# Redesigning a nanobody against the protease Prp, one trial at a time

Target, the ribosomal processing cysteine protease Prp from Thermotogales (possibly one domain of it): MIKVTFHKMGDKYIGFDVEGHADFEDGVDRVCTAVSVLTTHTVKSITEKFKNMGSYEKRKGFLIFRVKEIDDERSNDFIGALFDSLKDLENRFPSSIHVEVMDDGT

Starting binder, a nanobody: DVQLQASGGGSVQAGGSLRLSCVASQNIDDFYLLGWYRQVPGSQRERVALIFGKRIDYAGSVEGRFTISRDNAKNSIYLQMNNLKPEDSAVYYCRARGRDNYWGQGTQVTVSS

Modelled complex:
């Protein structure tokens, strides 16, 4: 199961974590591939086009991304769009992916 | 590993002032959230004042009386507490969050009437 945690402060997205036992190197997992492509696209857009990287770490089965500037509307919209897409994926494959939200202010 | 050292608590009469300090073991620019929380025994820890990005957020009960600030050169955050009330009595904890989440050990504030 892949677990995706979106981090927020109020209505602003700060970033997200991806955790799971998906192994793209051993074969094709369509849910894992979709999560990897969508998250990589989002990170590249924010870091390369919007220049808004705070921290980024990616290892096998593990990804953490945080924006540097939480008030950047473009970055916030891109993370929100990622959230919507991963919620749709969760609805289709509830045993393969779980999406949750954490309020970092609490 | 990041260490946060909170200090500046103490006893004061109502209407008095205190300034809390929290020193981090590394550059506080590494954190997207810095803040102060407080906890009364038997209750959940509650937000007091936060710095996140370019924004500052205060709990309604302290707005206008408390001011959070930072000094990057000293790797420190502060909480200036004015016009203290007995209901402000609590253990105050500083927090820094970036990739990971870190808490200070707490400093006791006691306000007597």
């Amino acid at each position: 199961m892949i677990k995706v945690t979106f981090h927020k402060m109020g209505d602003k997205y700060i970033g997200f974590d991806v955790e799971g036992h998906a192994d793209f190197e051993d074969g094709v997992d369509r849910v894992c591939t979709a999560v990897s492509v969508l998250t990589t696209h989002t990170v590249k857009s924010i870091t390369e086009k919007f220049k808004n990287m705070g921290s980024y770490e990616k290892r096998k089965g593990f990804l953490i991304f945080r924006v540097k500037e939480i008030d950047d509307e473009r970055s916030n919209d891109f993370i929100g769009a990622l959230f919507d897409s991963l919620k749709d994926l969760e609805n289709r494959f509830p045993s393969s992916i779980h999406v949750e939200v954490m309020d970092d202010g609490t | 590993d990041v260490q946060l050292q909170a200090s500046g608590g103490g006893s004061v009469q109502a209407g008095g002032s205190l300034r809390l300090s929290c020193v981090a073991s590394q550059n506080i620019d590494d954190f997207y959230l810095l803040g102060w929380y407080r906890q009364v025994p038997g209750s959940q820890r509650e937000r007091v004042a936060l710095i996140f990005g370019k924004r500052i957020d205060y709990a309604g009960s302290v707005e206008g009386r408390f001011t959070i600030s930072r000094d990057n050169a000293k790797n420190s955050i502060y909480l200036q507490m004015n016009n203290l009330k007995p209901e402000d009595s609590a253990v105050y904890y500083c927090r820094a969050r970036g990739r990971d989440n870190y808490w200070g050990q707490g400093t006791q504030v006691t306000v007597s009437s």

Every structure and every verdict on binding below was computed by a model; none was measured in a laboratory.

## Trial 1: L33F + F52I

The change was L33F + F52I, and its predicted effect on the binder's hold on the target was a much looser one. The starting design stayed the best design so far. L33, in CDR1, had packed on the target's M9 and D104, while F52, in CDR2, had packed on M9 and I70. Neither new side chain settled into a reliable modelled position. Swapping sizes at two neighboring greasy contacts may have spoiled the fit, but the trial cannot say which mutation mattered more.

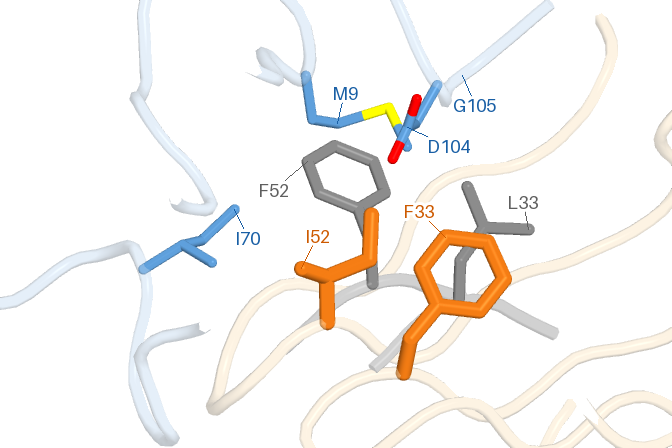
L33F + F52I, with the old side chains in gray, the new ones in orange and the target's M9, I70, D104 and G105 in blue. In every panel, a dashed line is a polar contact in that particular model; the text goes by what most predictions agree on, which may be fewer bonds.

## Trial 2: R95V + R99E

The predicted effect of R95V + R99E on binding was strongly unfavorable, so neither mutation was kept. Both sit in CDR3. R95 had hydrogen-bonded to the target's backbone at D104 and T106; R99 had formed a salt bridge with the target's E57 and packed on I64. The model placed neither replacement with confidence. Valine's side chain cannot hydrogen-bond, and glutamate would put a negative charge where a positive one had faced E57, so either loss could plausibly have hurt.

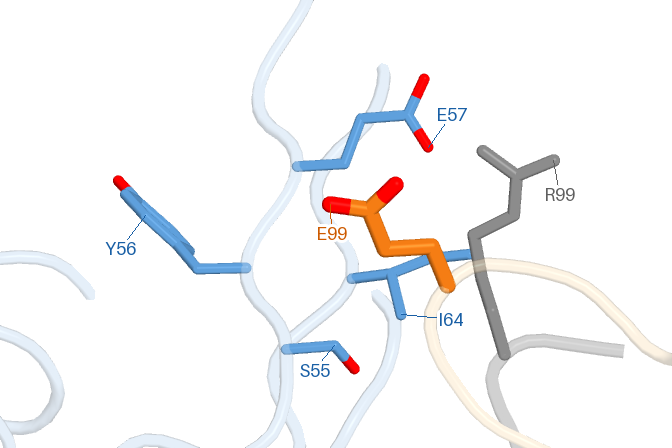
R99E, drawn with the target's S55, Y56, E57 and I64.

## Trial 3: Y32F + R97K

With Y32F + R97K, the overall complex was predicted to be more loosely bound, and the best design so far was unchanged. In CDR1, Y32 had packed on the target's I14, R66 and D104 and hydrogen-bonded to D104. In CDR3, R97 had formed a salt bridge with that same D104. The new contacts could not be read reliably. Phenylalanine keeps the ring but lacks the hydroxyl, which may have cost the hydrogen bond; the paired mutation leaves this unproven.

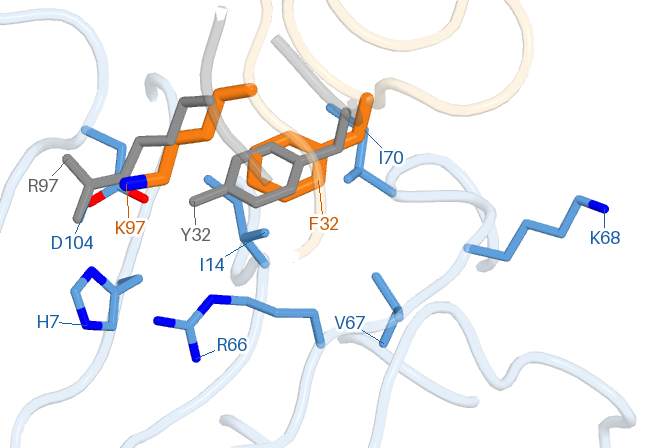
Y32F + R97K, drawn with target residues including I14, R66 and D104.

## Trial 4: Y32W

Y32W was predicted to disfavor complex formation, and Y32 was retained. This time the CDR1 position was tested alone. Tryptophan is aromatic, like tyrosine, but larger and without the hydroxyl, and the model found no dependable placement for it against the target's I14, R66 and D104. An aromatic ring by itself therefore seems not to be enough here.

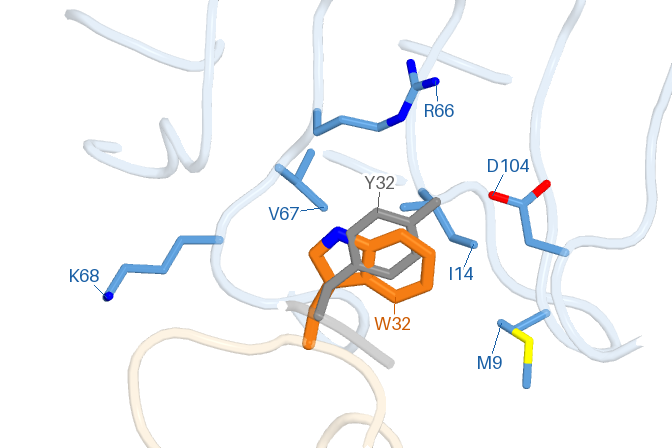
Y32W, drawn with target residues including I14, R66 and D104.

## Trial 5: R55T

The change was R55T, and the binder's hold on the target was predicted to become tighter. T55 was carried forward in the new best design so far. In CDR2, R55 had made a salt bridge with the target's D71 while also lying close to the positively charged K12. T55 made no lasting contact with the target. Relief from the repulsion by K12 may have helped, although the lost salt bridge argues the other way, so the contacts only partly account for the gain.

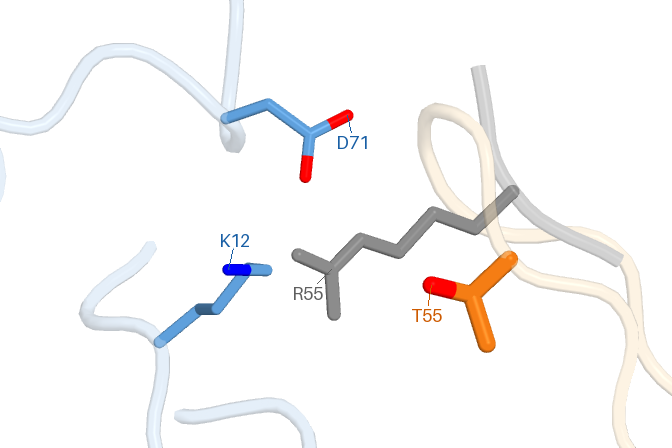
R55T, drawn with the target's K12 and D71.

## Trial 6: D57E + G98S

The predicted effect of D57E + G98S on binding was favorable, and both mutations joined the best design so far. Neither new side chain, E57 in CDR2 or S98 in CDR3, held a steady contact with the target. The visible differences lay nearby: the binder's R97 now hydrogen-bonded to the target's backbone at D104, and R99 packed on I64. An indirect effect on CDR3 is possible, but credit cannot be divided between the two mutations.

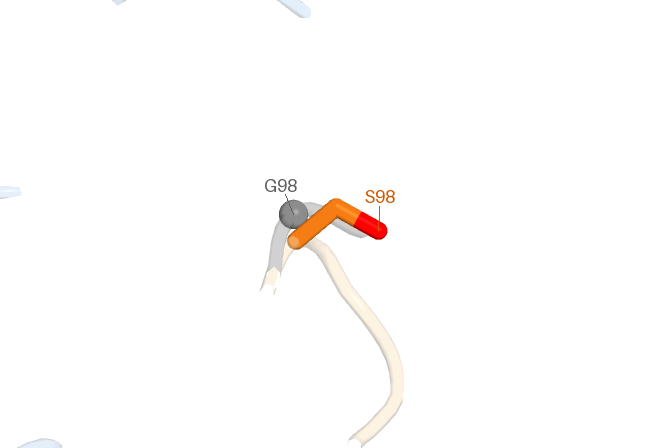
G98S, which has no target residue close enough to be drawn.

## Trial 7: F52V

With F52V, the overall complex was predicted to be much more loosely bound, so F52 stayed. V52 still packed on the same two target residues as F52, M9 and I70. What changed was the amount of side chain doing the packing: valine is far smaller than phenylalanine and probably buries less greasy surface. Keeping the same neighbors did not mean keeping the same predicted strength.

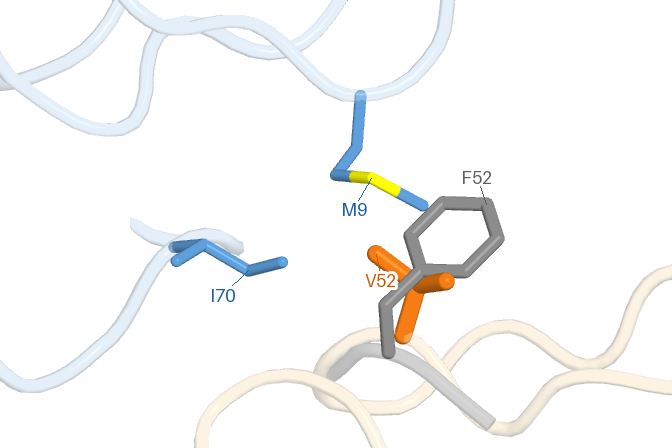
F52V, drawn with the target's M9 and I70.

## Trial 8: R97K

R97K was predicted to leave complex formation essentially unaffected, and the best design so far kept R97. The arginine had packed on the target's D104, formed a salt bridge with it and hydrogen-bonded to its backbone. K97 retained only the packing, while the binder's Y37, in the framework, gained packing on the target's G105. Lysine is also positively charged, which probably still suits a position beside an aspartate.

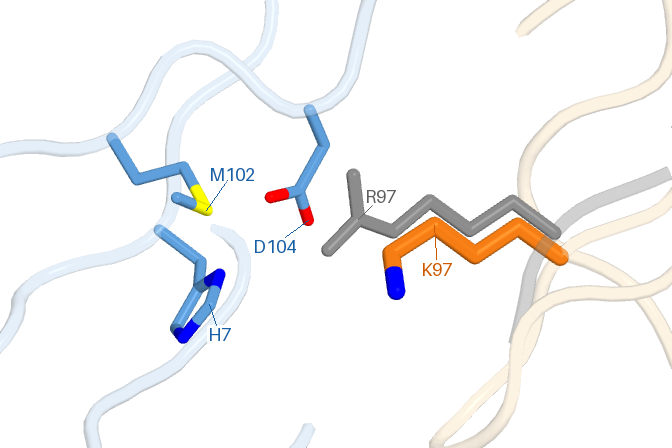
R97K, drawn with the target's H7, M102 and D104.

## Trial 9: F52A + G53S

The change was F52A + G53S, and the binder's hold on the target was predicted to be much looser. Neither mutation was kept. A52 still touched the target's M9 and I70, and S53 gained a hydrogen bond to E69. The binder's L50 and T55 also gained contacts, but in CDR3 R95 lost its hydrogen bond to the backbone of T106, and R97 its bond to that of D104. Alanine's tiny side chain may simply have offered too little greasy surface, though G53S shares the blame.

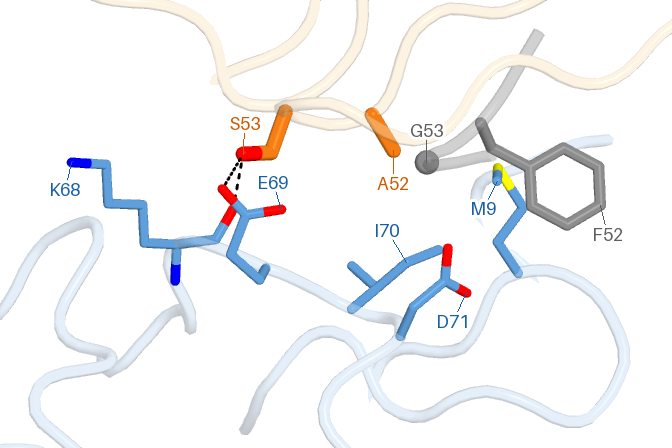
F52A + G53S, drawn with the target's M9, K68, E69, I70 and D71.

## Trial 10: L50N + G53R

The predicted effect of L50N + G53R on binding was unfavorable, and both CDR2 positions kept their earlier residues. The binder shifted on the target. N50 stayed as lightly in contact with the target's M9 and G105 as L50 had been, while R53 reached G54 and K68 and hydrogen-bonded to the backbone of V67. Meanwhile, the binder's K54 lost its contacts with the target's D71. Placing a positive arginine beside the positive K68 may have been costly, but L50N was not tested separately.

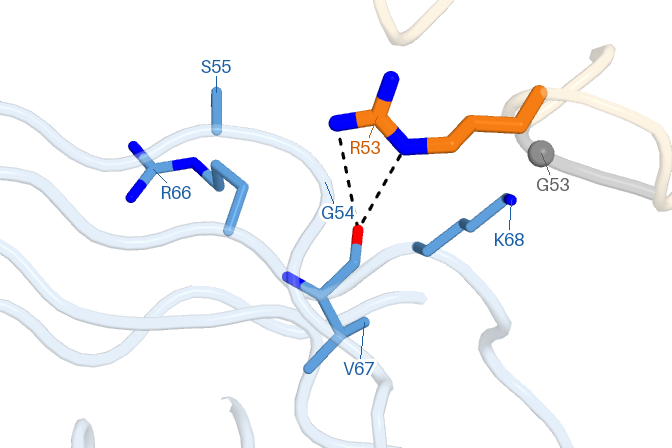
G53R, with the old binder laid onto the new pose and target residues including R66, V67 and K68.

## Trial 11: K54D

With K54D, the overall complex was predicted to be much more loosely bound, and K54 remained in place. This CDR2 lysine had packed on the target's D71 and hydrogen-bonded to it through its own backbone. D54 instead formed a salt bridge with the target's K68, close to the like-charged E69, and the binder shifted. In CDR3, R95 and R97 each lost a hydrogen bond to the target's backbone. Since the mutation also gained a salt bridge, the contacts do not clearly explain so large a drop.

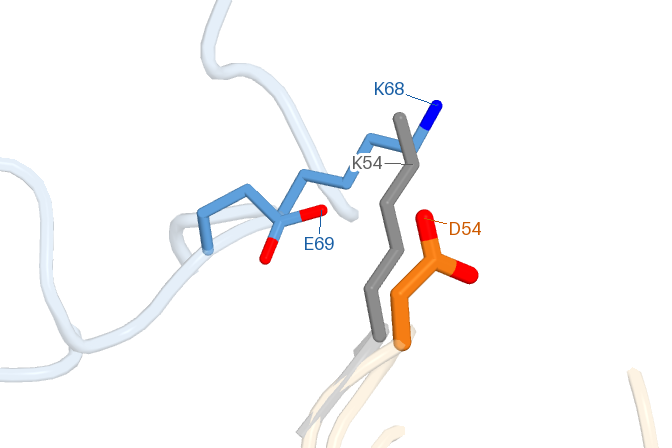
K54D, with the old binder laid onto the new pose beside the target's K68 and E69.

## Trial 12: F52V + K54D + R97K

F52V + K54D + R97K was predicted to favor complex formation, and all three mutations entered the new best design so far. Tried singly, the first two had looked much worse and the third about neutral. Together they came with a shifted pose: V52 packed on the target's M9 and I14, D54 paired with K68 through both charge and backbone, and K97 packed on D104. The binder's T55 now hydrogen-bonded to E69 and to the backbone of I70. Perhaps the smaller, recharged loop suits this new pose, but no single mutation earns the credit.

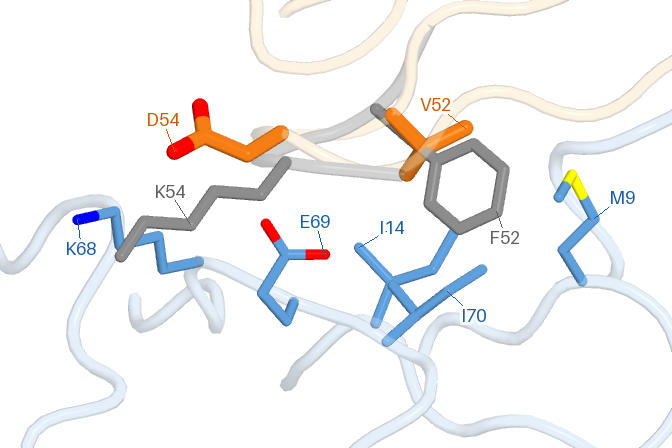
F52V + K54D, with the old binder laid onto the new pose and the target's M9, I14, K68, E69 and I70.

## Trial 13: V52L + R99H

The change was V52L + R99H, and the binder's hold on the target was predicted to be looser. V52 and R99 were kept. L52 exchanged packing on the target's I14 for packing on I70, while still touching M9. In CDR3, R99 had formed a salt bridge with the target's E19 and packed on F62 and I64; H99 made only slight contact with E19 and I64. Histidine is usually less positively charged than arginine, so a weaker pairing with E19 may have contributed.

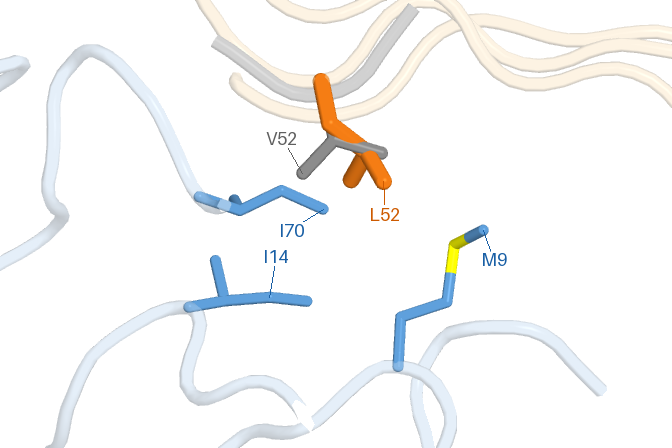
V52L, drawn with the target's M9, I14 and I70.

## Trial 14: L33E

The predicted effect of L33E on binding was strongly unfavorable, and L33 was retained. In CDR1, the leucine had packed on the target's D104. E33 found a salt bridge with the target's R66, but it also sat near D104, and the binder took up a different pose. Bringing a negative charge up to the negative D104 is a likely cost, one that the new salt bridge did not offset in the prediction.

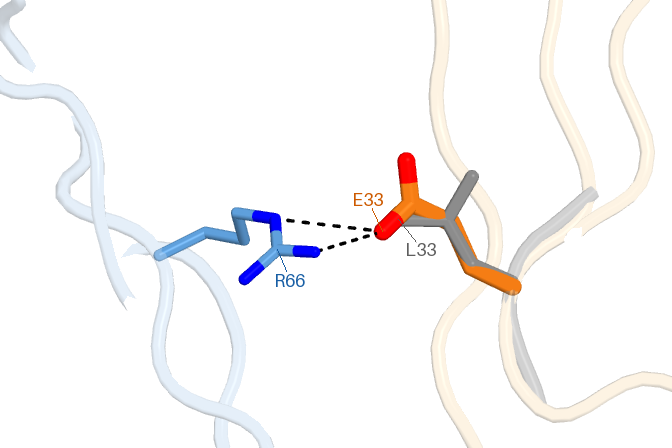
L33E, with the old binder laid onto the new pose beside the target's R66.

## Trial 15: Y32I + D54M

With Y32I + D54M, the overall complex was predicted to be much more loosely bound, so the best design so far stood. Y32 had been packing on the target's I14, R66 and D104, with a hydrogen bond to D104; D54 had been paired with K68. The model could place neither new side chain reliably. Both are uncharged and greasy, so they could replace neither the tyrosine's hydrogen bond nor the aspartate's salt bridge. Their separate effects remain unknown.

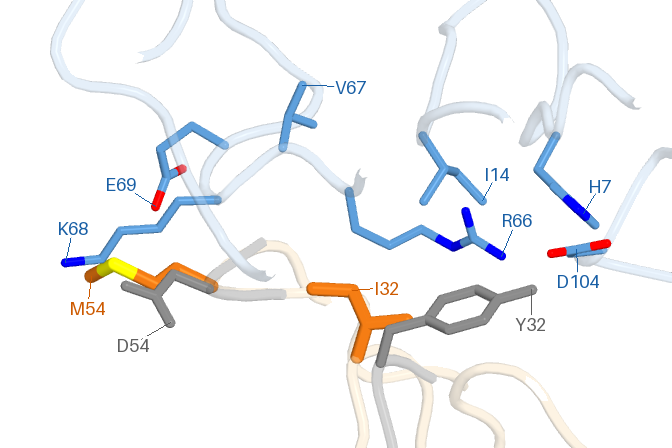
Y32I + D54M, drawn with target residues including I14, R66, K68 and D104.

## Trial 16: Y32W + L50R + E57Q

Y32W + L50R + E57Q was predicted to disfavor complex formation strongly, and none of the three was carried forward. Before the change, the binder's Y32 held its usual contacts, L50 lightly touched the target's M9 and G105, and E57 packed on M9 near the like-charged D71. No replacement had a trustworthy position. Losing the tyrosine hydroxyl may again have hurt, as Y32W alone had also looked worse, but the other two mutations cannot be judged from this trial.

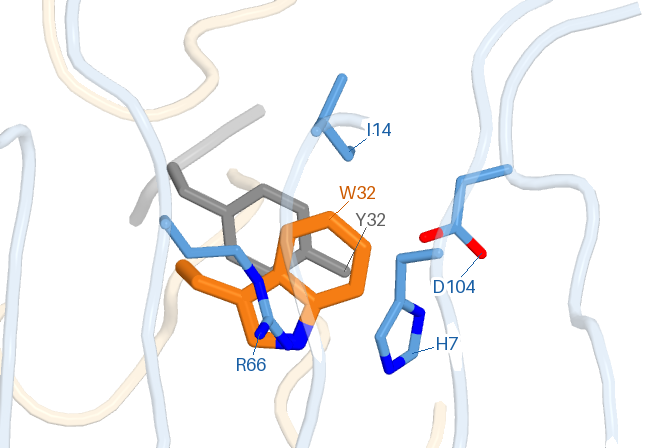
Y32W, drawn with the target's H7, I14, R66 and D104.

## Trial 17: G53Y + T55A

The change was G53Y + T55A, and the binder's hold on the target was predicted to be much looser. G53 and T55 were kept. Y53 made plenty of new contacts, packing on the target's G54, R66, V67 and K68 and hydrogen-bonding to S55. A55 still packed on I70 but, lacking a hydroxyl, lost the threonine's hydrogen bonds to E69 and to the backbone of I70. Elsewhere, the binder's Y32 lost its packing on D104 and V52 its packing on I14. More contact at one point did not make up for these losses.

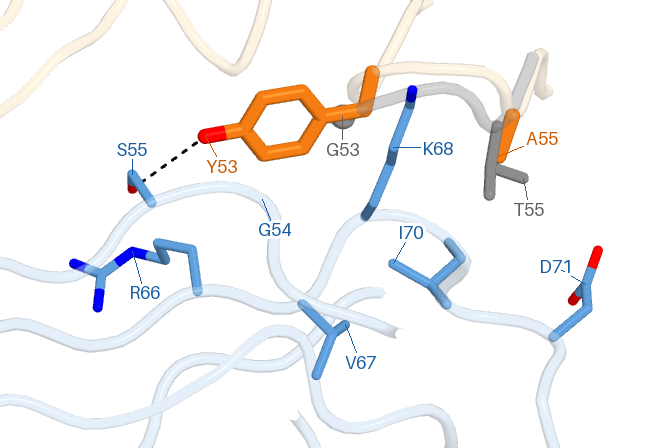
G53Y + T55A, drawn with target residues including S55, R66, K68 and I70.

## Trial 18: Y32R

The predicted effect of Y32R on binding was strongly unfavorable, and Y32 stayed. Arginine could in principle pair with the target's D104, but it would also bring a positive charge near R66 and give up the aromatic ring. The model showed no reliable placement for it.

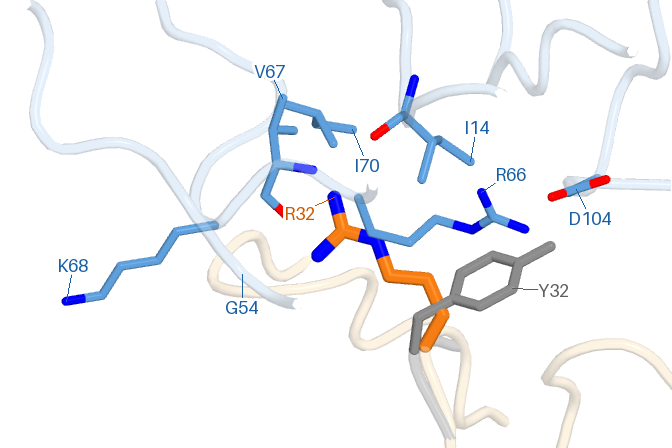
Y32R, laid onto the earlier design's pose with target residues including I14, R66 and D104.

## The final design

The best design overall was the one from trial 12, carrying F52V, K54D, R55T, D57E, R97K and G98S. It was predicted to bind much more tightly than the starting design.

Final binder: DVQLQASGGGSVQAGGSLRLSCVASQNIDDFYLLGWYRQVPGSQRERVALIVGDTIEYAGSVEGRFTISRDNAKNSIYLQMNNLKPEDSAVYYCRAKSRDNYWGQGTQVTVSS

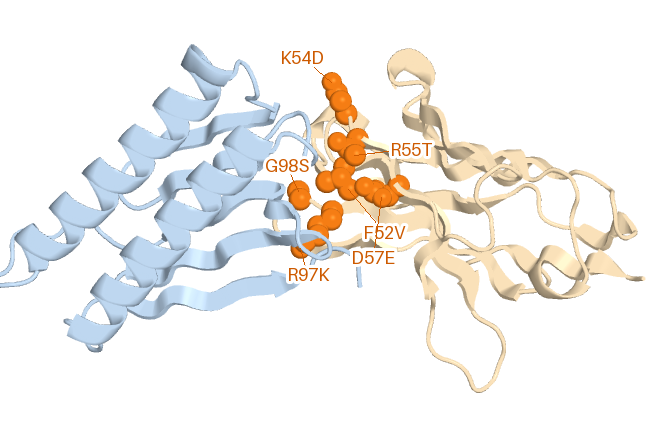
The whole final complex, with the target in pale blue, the binder in pale orange and the side chains that differ from the start as orange spheres.

## What this target wants from a binder

The predictions favor a tyrosine at binder position 32, where it combines packing on the target's I14 and R66 with a hydrogen bond to D104. Phenylalanine, tryptophan, isoleucine and arginine all fared worse, though only tryptophan and arginine were tried alone. Position 33 favors leucine; glutamate, beside D104, looked much worse.

CDR2 has to be read as a unit. Position 52 needs a greasy side chain against the target's M9, but its best size depends on the surroundings: valine looked poor alone and good alongside D54 and K97. D54 likewise worked only in that company, facing K68. T55 is favored for its hydrogen bonds near E69 and I70. Every replacement of G53 came out worse, always with a partner mutation, so leaving it small is a cautious choice.

In CDR3, the predictions favor positive charge facing the target's acidic residues: lysine or arginine at 97 beside D104, and arginine at 99 near E19. R95 is worth keeping for its hydrogen bond to the target's backbone, though it was only changed together with R99. The main things to avoid are negative charge near D104, loss of the tyrosine hydroxyl, and judging a mutation by its number of contacts alone.